# Substitutions in a minibinder against a bacterial NUDIX hydrolase

A phenylalanine near the C terminus of the target, a bacterial NUDIX hydrolase, lies in a hydrophobic patch bordered by lysines and a polar loop. An 80-residue minibinder is modelled against this site, mainly through its first two helices. Nothing here is measured: all structures and outcomes come from computational prediction.

Target sequence: MELFSKPSASAIITKNVNSKKYILIQERFKENSALENGLLEIPGGKIREFENIYDCLRREVKEETGLDVIKIQGENNSTIIDYNEYKVLNYTPFTCDQNIKGYYPIMTETFICEASGTLLTCTDEAKNQRWISLEELSNLLQSNESRFYPMHIAALKKYSNIFNV

Starting binder sequence: SSDEFRGDDPSHAPVSFDVLANLDVSSLSEEQKKAVRAFAEALLEYQITGEVTEELQETFRELIRVLEENGKTEEVARLL

Co-folded model of the target and the binder:
Amino acid sequence: MELFSKPSASAIITKNVNSKKYILIQERFKENSALENGLLEIPGGKIREFENIYDCLRREVKEETGLDVIKIQGENNSTIIDYNEYKVLNYTPFTCDQNIKGYYPIMTETFICEASGTLLTCTDEAKNQRWISLEELSNLLQSNESRFYPMHIAALKKYSNIFNV
Amino acid sequence: SSDEFRGDDPSHAPVSFDVLANLDVSSLSEEQKKAVRAFAEALLEYQITGEVTEELQETFRELIRVLEENGKTEEVARLL
Repeated sequence: MELFSKPSASAIITKNVNSKKYILIQERFKENSALENGLLEIPGGKIREFENIYDCLRREVKEETGLDVIKIQGENNSTIIDYNEYKVLNYTPFTCDQNIKGYYPIMTETFICEASGTLLTCTDEAKNQRWISLEELSNLLQSNESRFYPMHIAALKKYSNIFNV
Repeated sequence: SSDEFRGDDPSHAPVSFDVLANLDVSSLSEEQKKAVRAFAEALLEYQITGEVTEELQETFRELIRVLEENGKTEEVARLL
């Protein structure tokens, strides 16, 4: 029997407060997942069958944080080819990451987003949702990289290298 | 002019964050680093709105100037 990898989408949610940029970080908290629980992560989740990836981002961010995504990198430049029982979304994420060993065959596509609303600090699969500065992000990545959920490390480093220059 | 942002032109290579992600900034002054950040923000706004603005063109020209002053010729070639 052939087994397949699982697609997901992830959100680097940003905001500016007094000309200082922050991103949203949370702590992973899934039932029966002791290895990953407590790791720092960004919001996201698995794409449902035939679900538009931008709808997935909005749904998962809302479920995990209570926030409503209002801007997604690349969404307004995406296109659709609608032929012959196919509806094909063409899009470009900020970056992509794939787990290529172990027990969790997840792939994730990361987008830079803005969101609005009141941040929840505890939901079914995440807790301690909070805004951290880019300086704090860079410090954590440099000194405490292993605190992060591995699927997000490269994307967060790429983000920090670009925007915390 | 020869230093225009053309990332919206289908006949030209798209401009992505990859050049910026791999840019060695250790030789750049704080003012030059501000120019890099300004372009990164303008590029992100372009990727959100789809609109090539005067700010995007201005920050792109300044980025090219900074990269050329610091001998980053391969990076300039990837952007132009």

Each round applies substitutions to the template, the best design so far, and compares the variant with it.

## Round 1: Gln47Val

Introduced into the binder, Gln47Val gives a predicted affinity that is severely compromised. Gln47, in helix 2, rests against and hydrogen-bonds to target Gln73, while its backbone pairs with target Gly74. Valine has no polar group to offer, but the variant cannot be placed reliably, so the cause is uncertain.

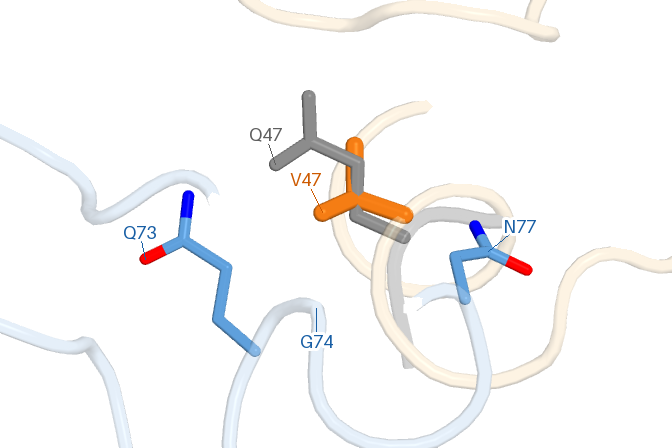
Gln47Val superimposed on the template pose near target Gln73, Gly74 and Asn77, with the old side chain gray, the new one orange and target residues blue. Here and below, any dashes link polar atoms that lie close in one sampled model; some don't hold up in repeat predictions, and the text doesn't count them.

## Round 2: Ile48Ala

The Ile48Ala form is predicted to grip the target much less tightly. This helix 2 position keeps its backbone hydrogen bond to target Asn76 but no longer packs against target Lys71. A new salt bridge from binder Glu45 to that lysine apparently cannot compensate for the missing nonpolar surface.

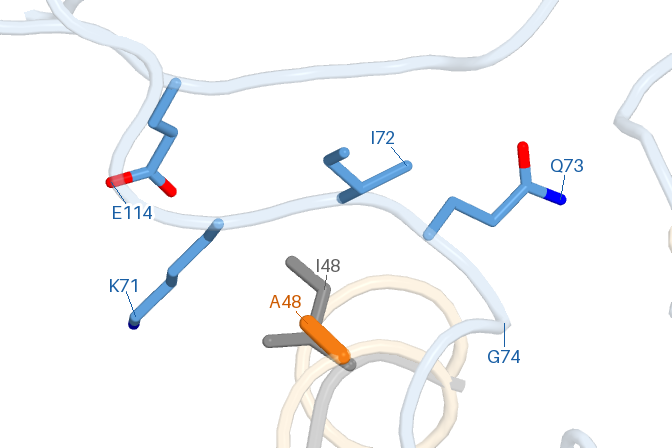
Ile48Ala beside target Lys71, Gln73 and Glu114.

## Round 3: Ile48Leu

Variant Ile48Leu yields a predicted affinity gain and becomes the template. Leucine keeps the contacts with target Lys71 and Asn76 and also reaches Ile72, Gln73 and Glu114. Branching one carbon farther from the backbone probably suits this surface better. Binder Glu45 gains a salt bridge to target Lys71 and binder Thr49 a backbone hydrogen bond to target Asn76, while binder Leu44 leaves target Gln73.

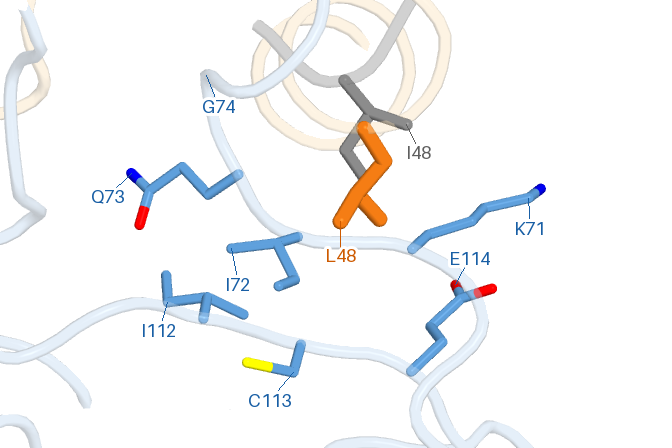
Ile48Leu among target Lys71, Ile72, Gln73 and Glu114.

## Round 4: Leu20Phe

There is reason to expect that Leu20Phe makes binding far weaker. Leu20, in helix 1, lies against target Ile162. An aromatic ring may be too bulky here, although the variant has no dependable docked structure to confirm this.

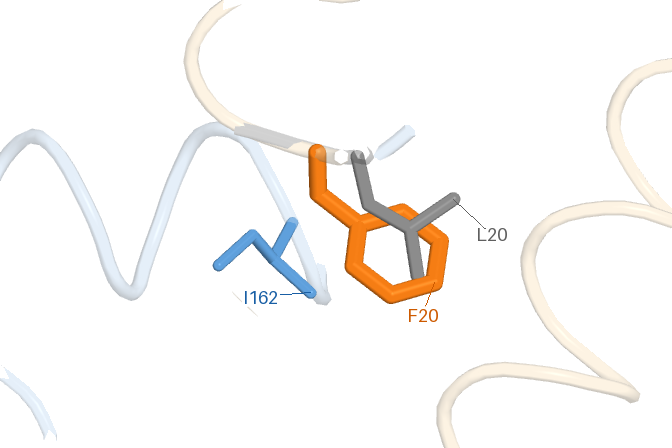
Leu20Phe overlaid on the template pose beside target Ile162.

## Round 5: Leu20Val

Against the template, Leu20Val is predicted to bind more weakly. The shorter valine only grazes target Ile162, and binder Ala21 loses its packing against target Lys158. With both a larger and a smaller residue disfavored, position 20 appears to need leucine's reach and shape.

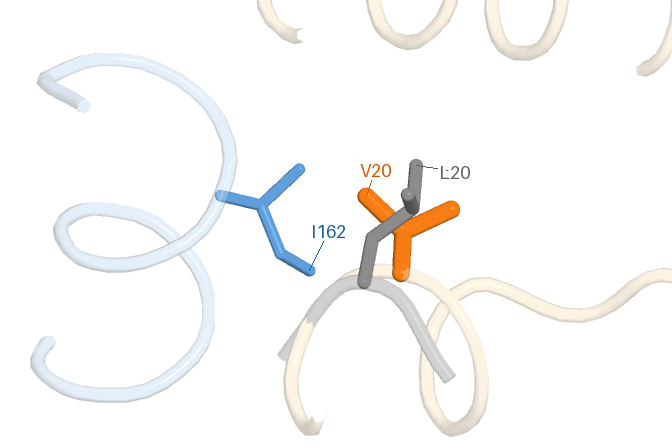
Leu20Val next to target Ile162.

## Round 6: Thr49Gln

Introduced into helix 2, Thr49Gln leaves the computed affinity roughly conserved, and the template is unchanged. Both residues hydrogen-bond to target Asn76 through their backbone, which may explain why this exchange of side chains matters little.

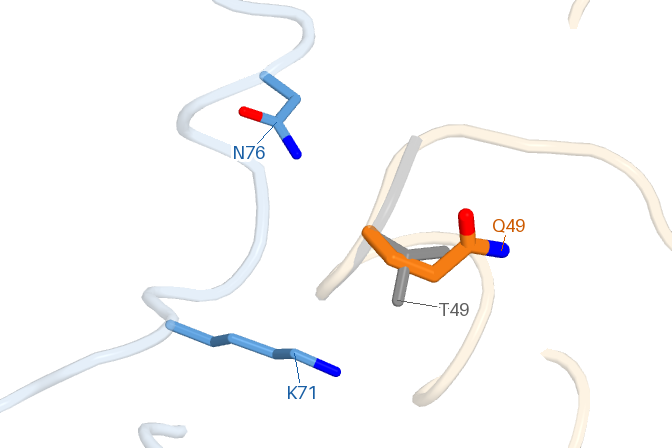
Thr49Gln near target Lys71 and Asn76.

## Round 7: Phe17Gln and Arg78Met

The form carrying Phe17Gln and Arg78Met is predicted to grip more tightly, and both substitutions enter the template. In helix 1, Gln17 retains packing against target Phe94 and Ile162, gives up target Phe163 and adds a hydrogen bond to target Gln73. An amide plausibly suits this boundary between nonpolar and polar surface. Binder Pro14 also comes to rest on target Thr92. Position 78, in helix 4, has no persistent target contact with either residue, but the two substitutions are not tested separately.

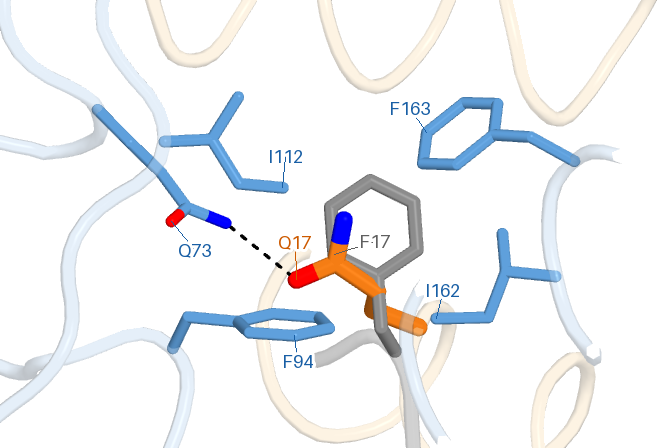
Phe17Gln among target Gln73, Phe94, Ile162 and Phe163.

## Round 8: Pro14Asn, Lys33Met, Tyr46Asn and Gly50Ser

Together, Pro14Asn, Lys33Met, Tyr46Asn and Gly50Ser are expected to make binding much weaker. In the template, Pro14 in helix 1 meets target Thr92. In helix 2, Lys33 lies against target Val165 and Tyr46 hydrogen-bonds to target Asn77, while loop residue Gly50 brushes target Asn76. The variant's placement is unresolved, and no single substitution can be blamed.

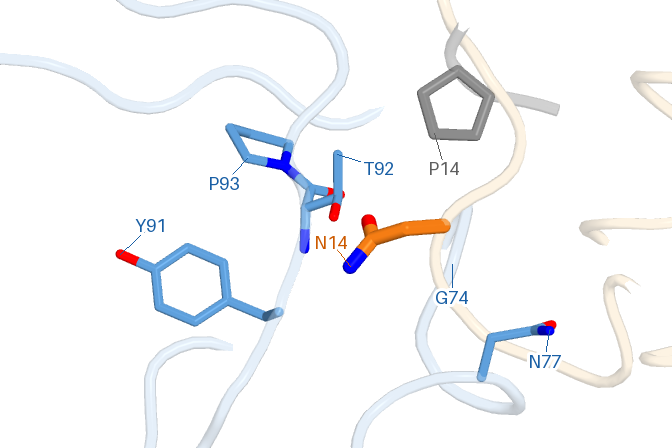
Pro14Asn superimposed on the template pose near target Tyr91, Thr92 and Pro93.

## Round 9: Ser16Ala and Gln47Val

Relative to the template, Ser16Ala with Gln47Val gives weaker predicted binding. Position 16, in helix 1, makes no lasting target contact before or after. Val47 preserves packing against target Gln73 and the backbone bond to target Gly74, but loses the hydrogen bond to Gln73. Binder Leu48 also parts from target Ile72 and Asn76, and binder Glu41 from target Phe163. These losses may outweigh a new backbone hydrogen bond from binder Ala21 to target Asn161.

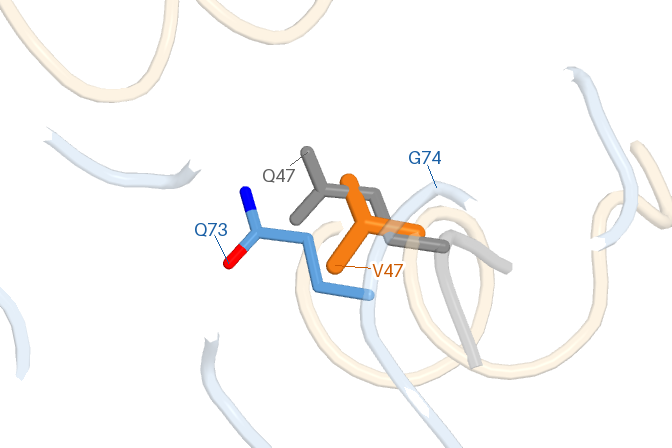
Gln47Val beside target Gln73 and Gly74.

## Round 10: Arg37Lys, Glu41Pro, Tyr46Leu and Gly50Glu

Introduced together, Arg37Lys, Glu41Pro, Tyr46Leu and Gly50Glu severely compromise the modelled affinity. In the template's helix 2, Arg37 packs against target Val165 and hydrogen-bonds to its backbone, while Glu41 pairs with target Lys21 and touches Phe163. Proline could distort this helix, and Leu46 lacks tyrosine's hydrogen-bonding hydroxyl. With no reliable complex for the variant, both explanations remain conjecture.

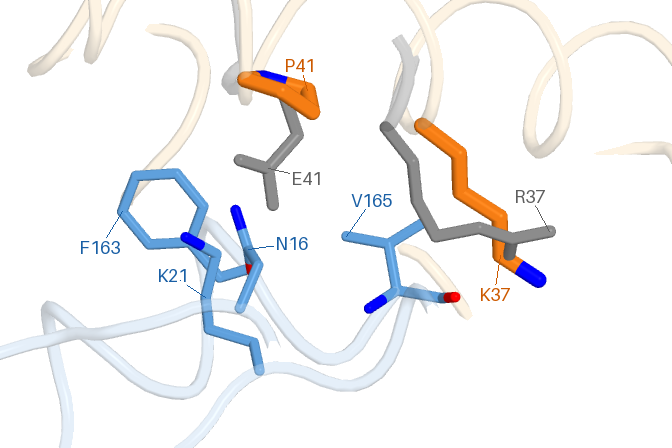
Glu41Pro and Arg37Lys overlaid on the template pose near target Lys21, Phe163 and Val165.

## Round 11: Ser16Ala, Gln17Phe, Gln47Val and Leu80Arg

The form carrying Ser16Ala, Gln17Phe, Gln47Val and Leu80Arg is predicted to hold the target more tightly and becomes the template. Phe17 trades the hydrogen bond to target Gln73 for renewed packing against target Phe163. Val47 behaves as in round 9, with the same losses at binder Glu41 and Leu48, although Leu48 now reaches target Cys113. Positions 16 and 80 make no persistent target contact.

This variant differs from that of round 9 only by Gln17Phe and Leu80Arg. Fuller aromatic packing is a plausible reason for the different outcome, but a contribution from Arg80 cannot be excluded.

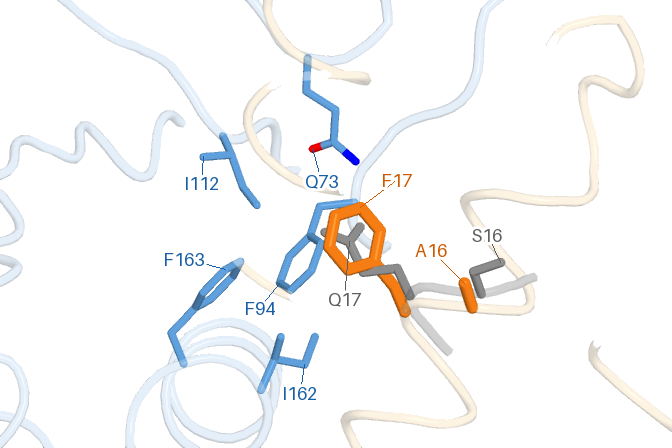
Gln17Phe and Ser16Ala with target Gln73, Phe94, Ile162 and Phe163.

## Round 12: Gly7Ala

Variant Gly7Ala shows approximate parity in predicted affinity and is not carried forward. Neither residue at this loop position engages the target consistently. A backbone hydrogen bond appears from binder Ala21 to target Asn161, without evident benefit.

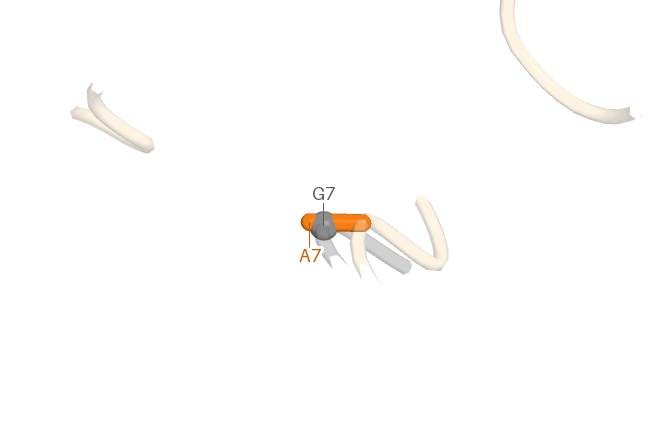
Gly7Ala, with no target residue close enough to be drawn.

## Round 13: Lys33Leu, Val36Met, Arg37Thr and Leu48Arg

There is reason to expect that Lys33Leu, Val36Met, Arg37Thr and Leu48Arg jointly make binding far weaker. The first three alter helix 2 residues that surround target Val165. The fourth puts a positive charge where leucine meets target Lys71, Cys113 and Glu114. Both regions may be disturbed, but the variant's binding mode is too uncertain to tell.

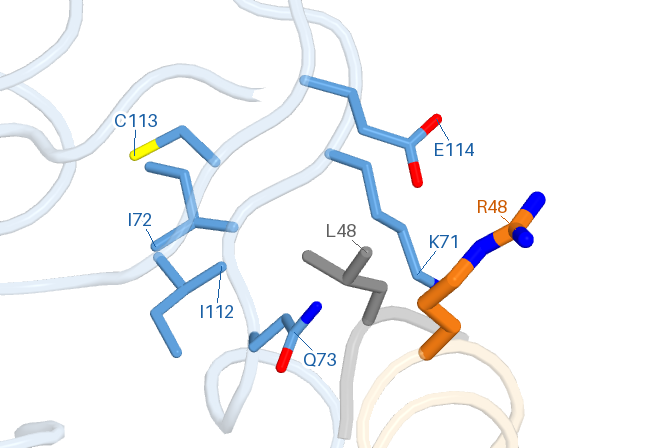
Leu48Arg with target Lys71, Cys113 and Glu114.

## Round 14: Lys33Met, Tyr46Asn, Leu48Tyr and Thr49Asn

Compared with the template, the combination of Lys33Met, Tyr46Asn, Leu48Tyr and Thr49Asn is computed to bind much more weakly. Met33 still touches target Val165. Tyr48 extends leucine's packing to target Ile72, Gln73 and Ile112 and adds hydrogen bonds with target Asn76 and the Cys113 backbone. However, Asn49 loses the backbone bond to target Asn76, Asn46 loses a glancing contact with target Asn77, and binder Val25 leaves target Val165. These mixed changes do not explain so large a decline.

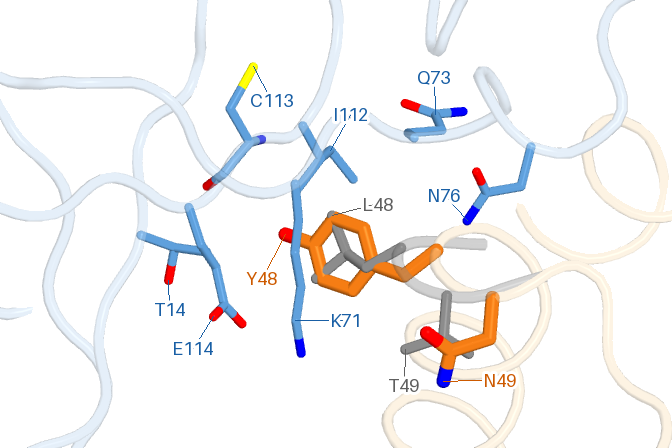
Leu48Tyr and Thr49Asn among target Lys71, Asn76, Ile112, Cys113 and Glu114.

## Round 15: Phe17Asp, Leu20Met, Glu41Val and Leu44Tyr

Introduced as a set, Phe17Asp, Leu20Met, Glu41Val and Leu44Tyr give a sharply reduced predicted affinity. Binder Phe17, Leu20 and Leu44 together cover target Phe94, Ile112, Ile162 and Phe163, while Glu41 pairs with target Lys21. Burying a carboxylate, crowding the patch and removing a salt bridge could each contribute, though no trustworthy docking geometry emerges.

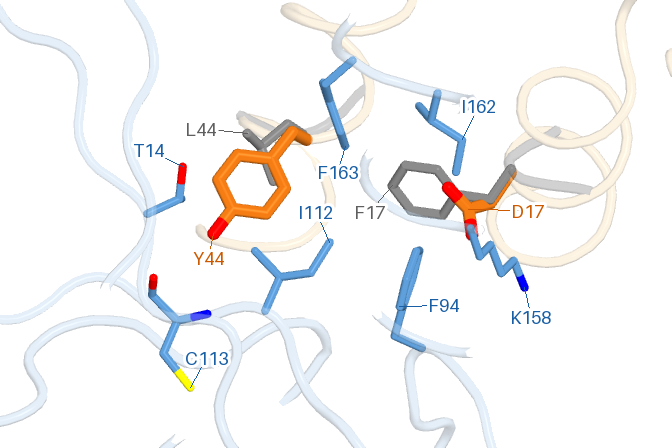
Leu44Tyr and Phe17Asp superimposed on the template pose near target Phe94, Ile112, Ile162 and Phe163.

## Round 16: Leu44Phe

The Leu44Phe form is predicted to grip far less tightly. This helix 2 position keeps its packing against target Ile112 and Phe163 and adds target Thr14, while binder Leu48 loses target Cys113. The ring may be too large to let the helix settle, but the contacts alone hardly account for the size of the effect.

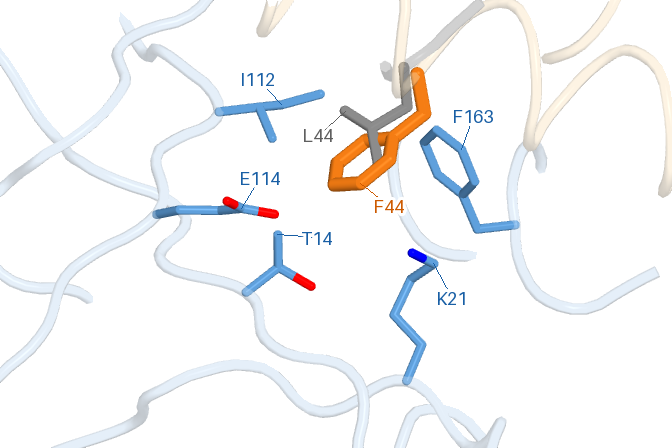
Leu44Phe beside target Thr14, Ile112 and Phe163.

## Round 17: Pro14Thr, Tyr46Ser, Val47Asp and Gly50His

The variant with Pro14Thr, Tyr46Ser, Val47Asp and Gly50His shows a predicted affinity loss. Thr14 only skims target Thr92, and Ser46 falls short of target Asn77. Asp47 still packs against target Gln73 and hydrogen-bonds to the Gly74 backbone. His50 rests on target Asn76, but binder Thr49 loses its bond to that residue, and binder Leu48 exchanges target Cys113 for Gln73. The rearranged edge seems to fit less well, with no single cause isolated.

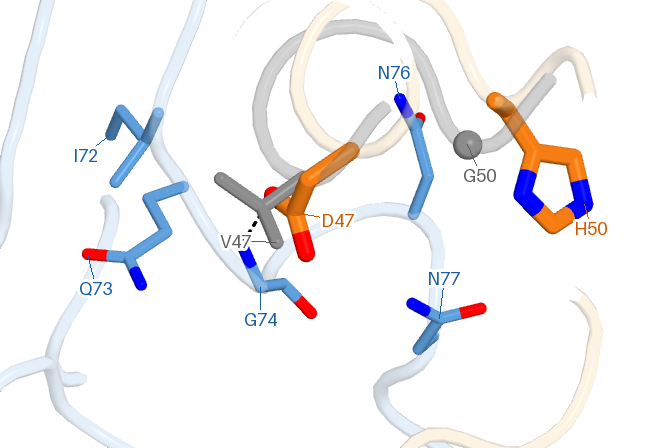
Val47Asp and Gly50His near target Gln73, Gly74, Asn76 and Asn77.

## Round 18: Glu41Lys

Glu41Lys is expected to make binding weaker. The salt bridge from helix 2 to target Lys21 disappears, and the new lysine finds no stable partner on the target. This suggests that a negative charge suits the position.

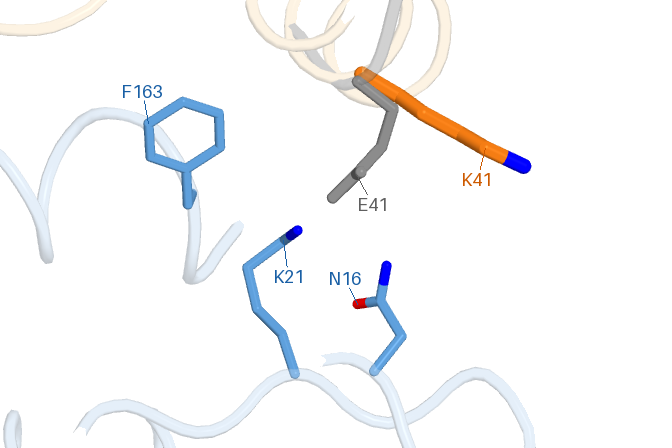
Glu41Lys near target Asn16, Lys21 and Phe163.

## The final design: Ser16Ala, Gln47Val, Ile48Leu, Arg78Met and Leu80Arg

The best design overall is the template from round 11. Its interface is modelled with confidence, and its predicted binding is far better than that of the starting binder.

Final binder sequence: SSDEFRGDDPSHAPVAFDVLANLDVSSLSEEQKKAVRAFAEALLEYVLTGEVTEELQETFRELIRVLEENGKTEEVAMLR

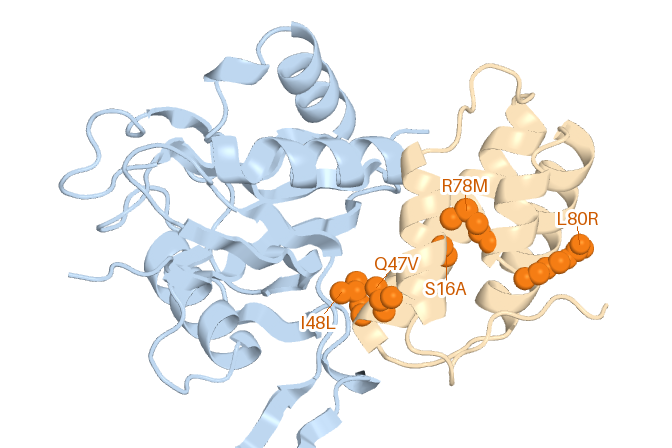
The final complex, with the target pale blue, the binder pale orange and side chains that differ from the start shown as orange spheres.

The predictions favor closely fitted nonpolar side chains over target Phe94, Ile112, Ile162 and Phe163. That means leucine at binder positions 20 and 44 and, in the best design, phenylalanine at 17, although glutamine there also features in an improved variant. At binder position 48, leucine is preferred to isoleucine or alanine. Position 47 depends on context: valine fares poorly in two backgrounds, yet in the best design it packs against target Gln73 and keeps the backbone bond to Gly74.

Around this core, the predictions favor binder Glu41 opposite target Lys21. The best design also retains binder Asp18 opposite target Lys158, and binder Val25, Lys33, Val36 and Arg37 around target Val165, though none of these five is tested alone. The predictions argue against phenylalanine at binder positions 20 and 44, smaller side chains at 20 and 48, and a positive charge at 41.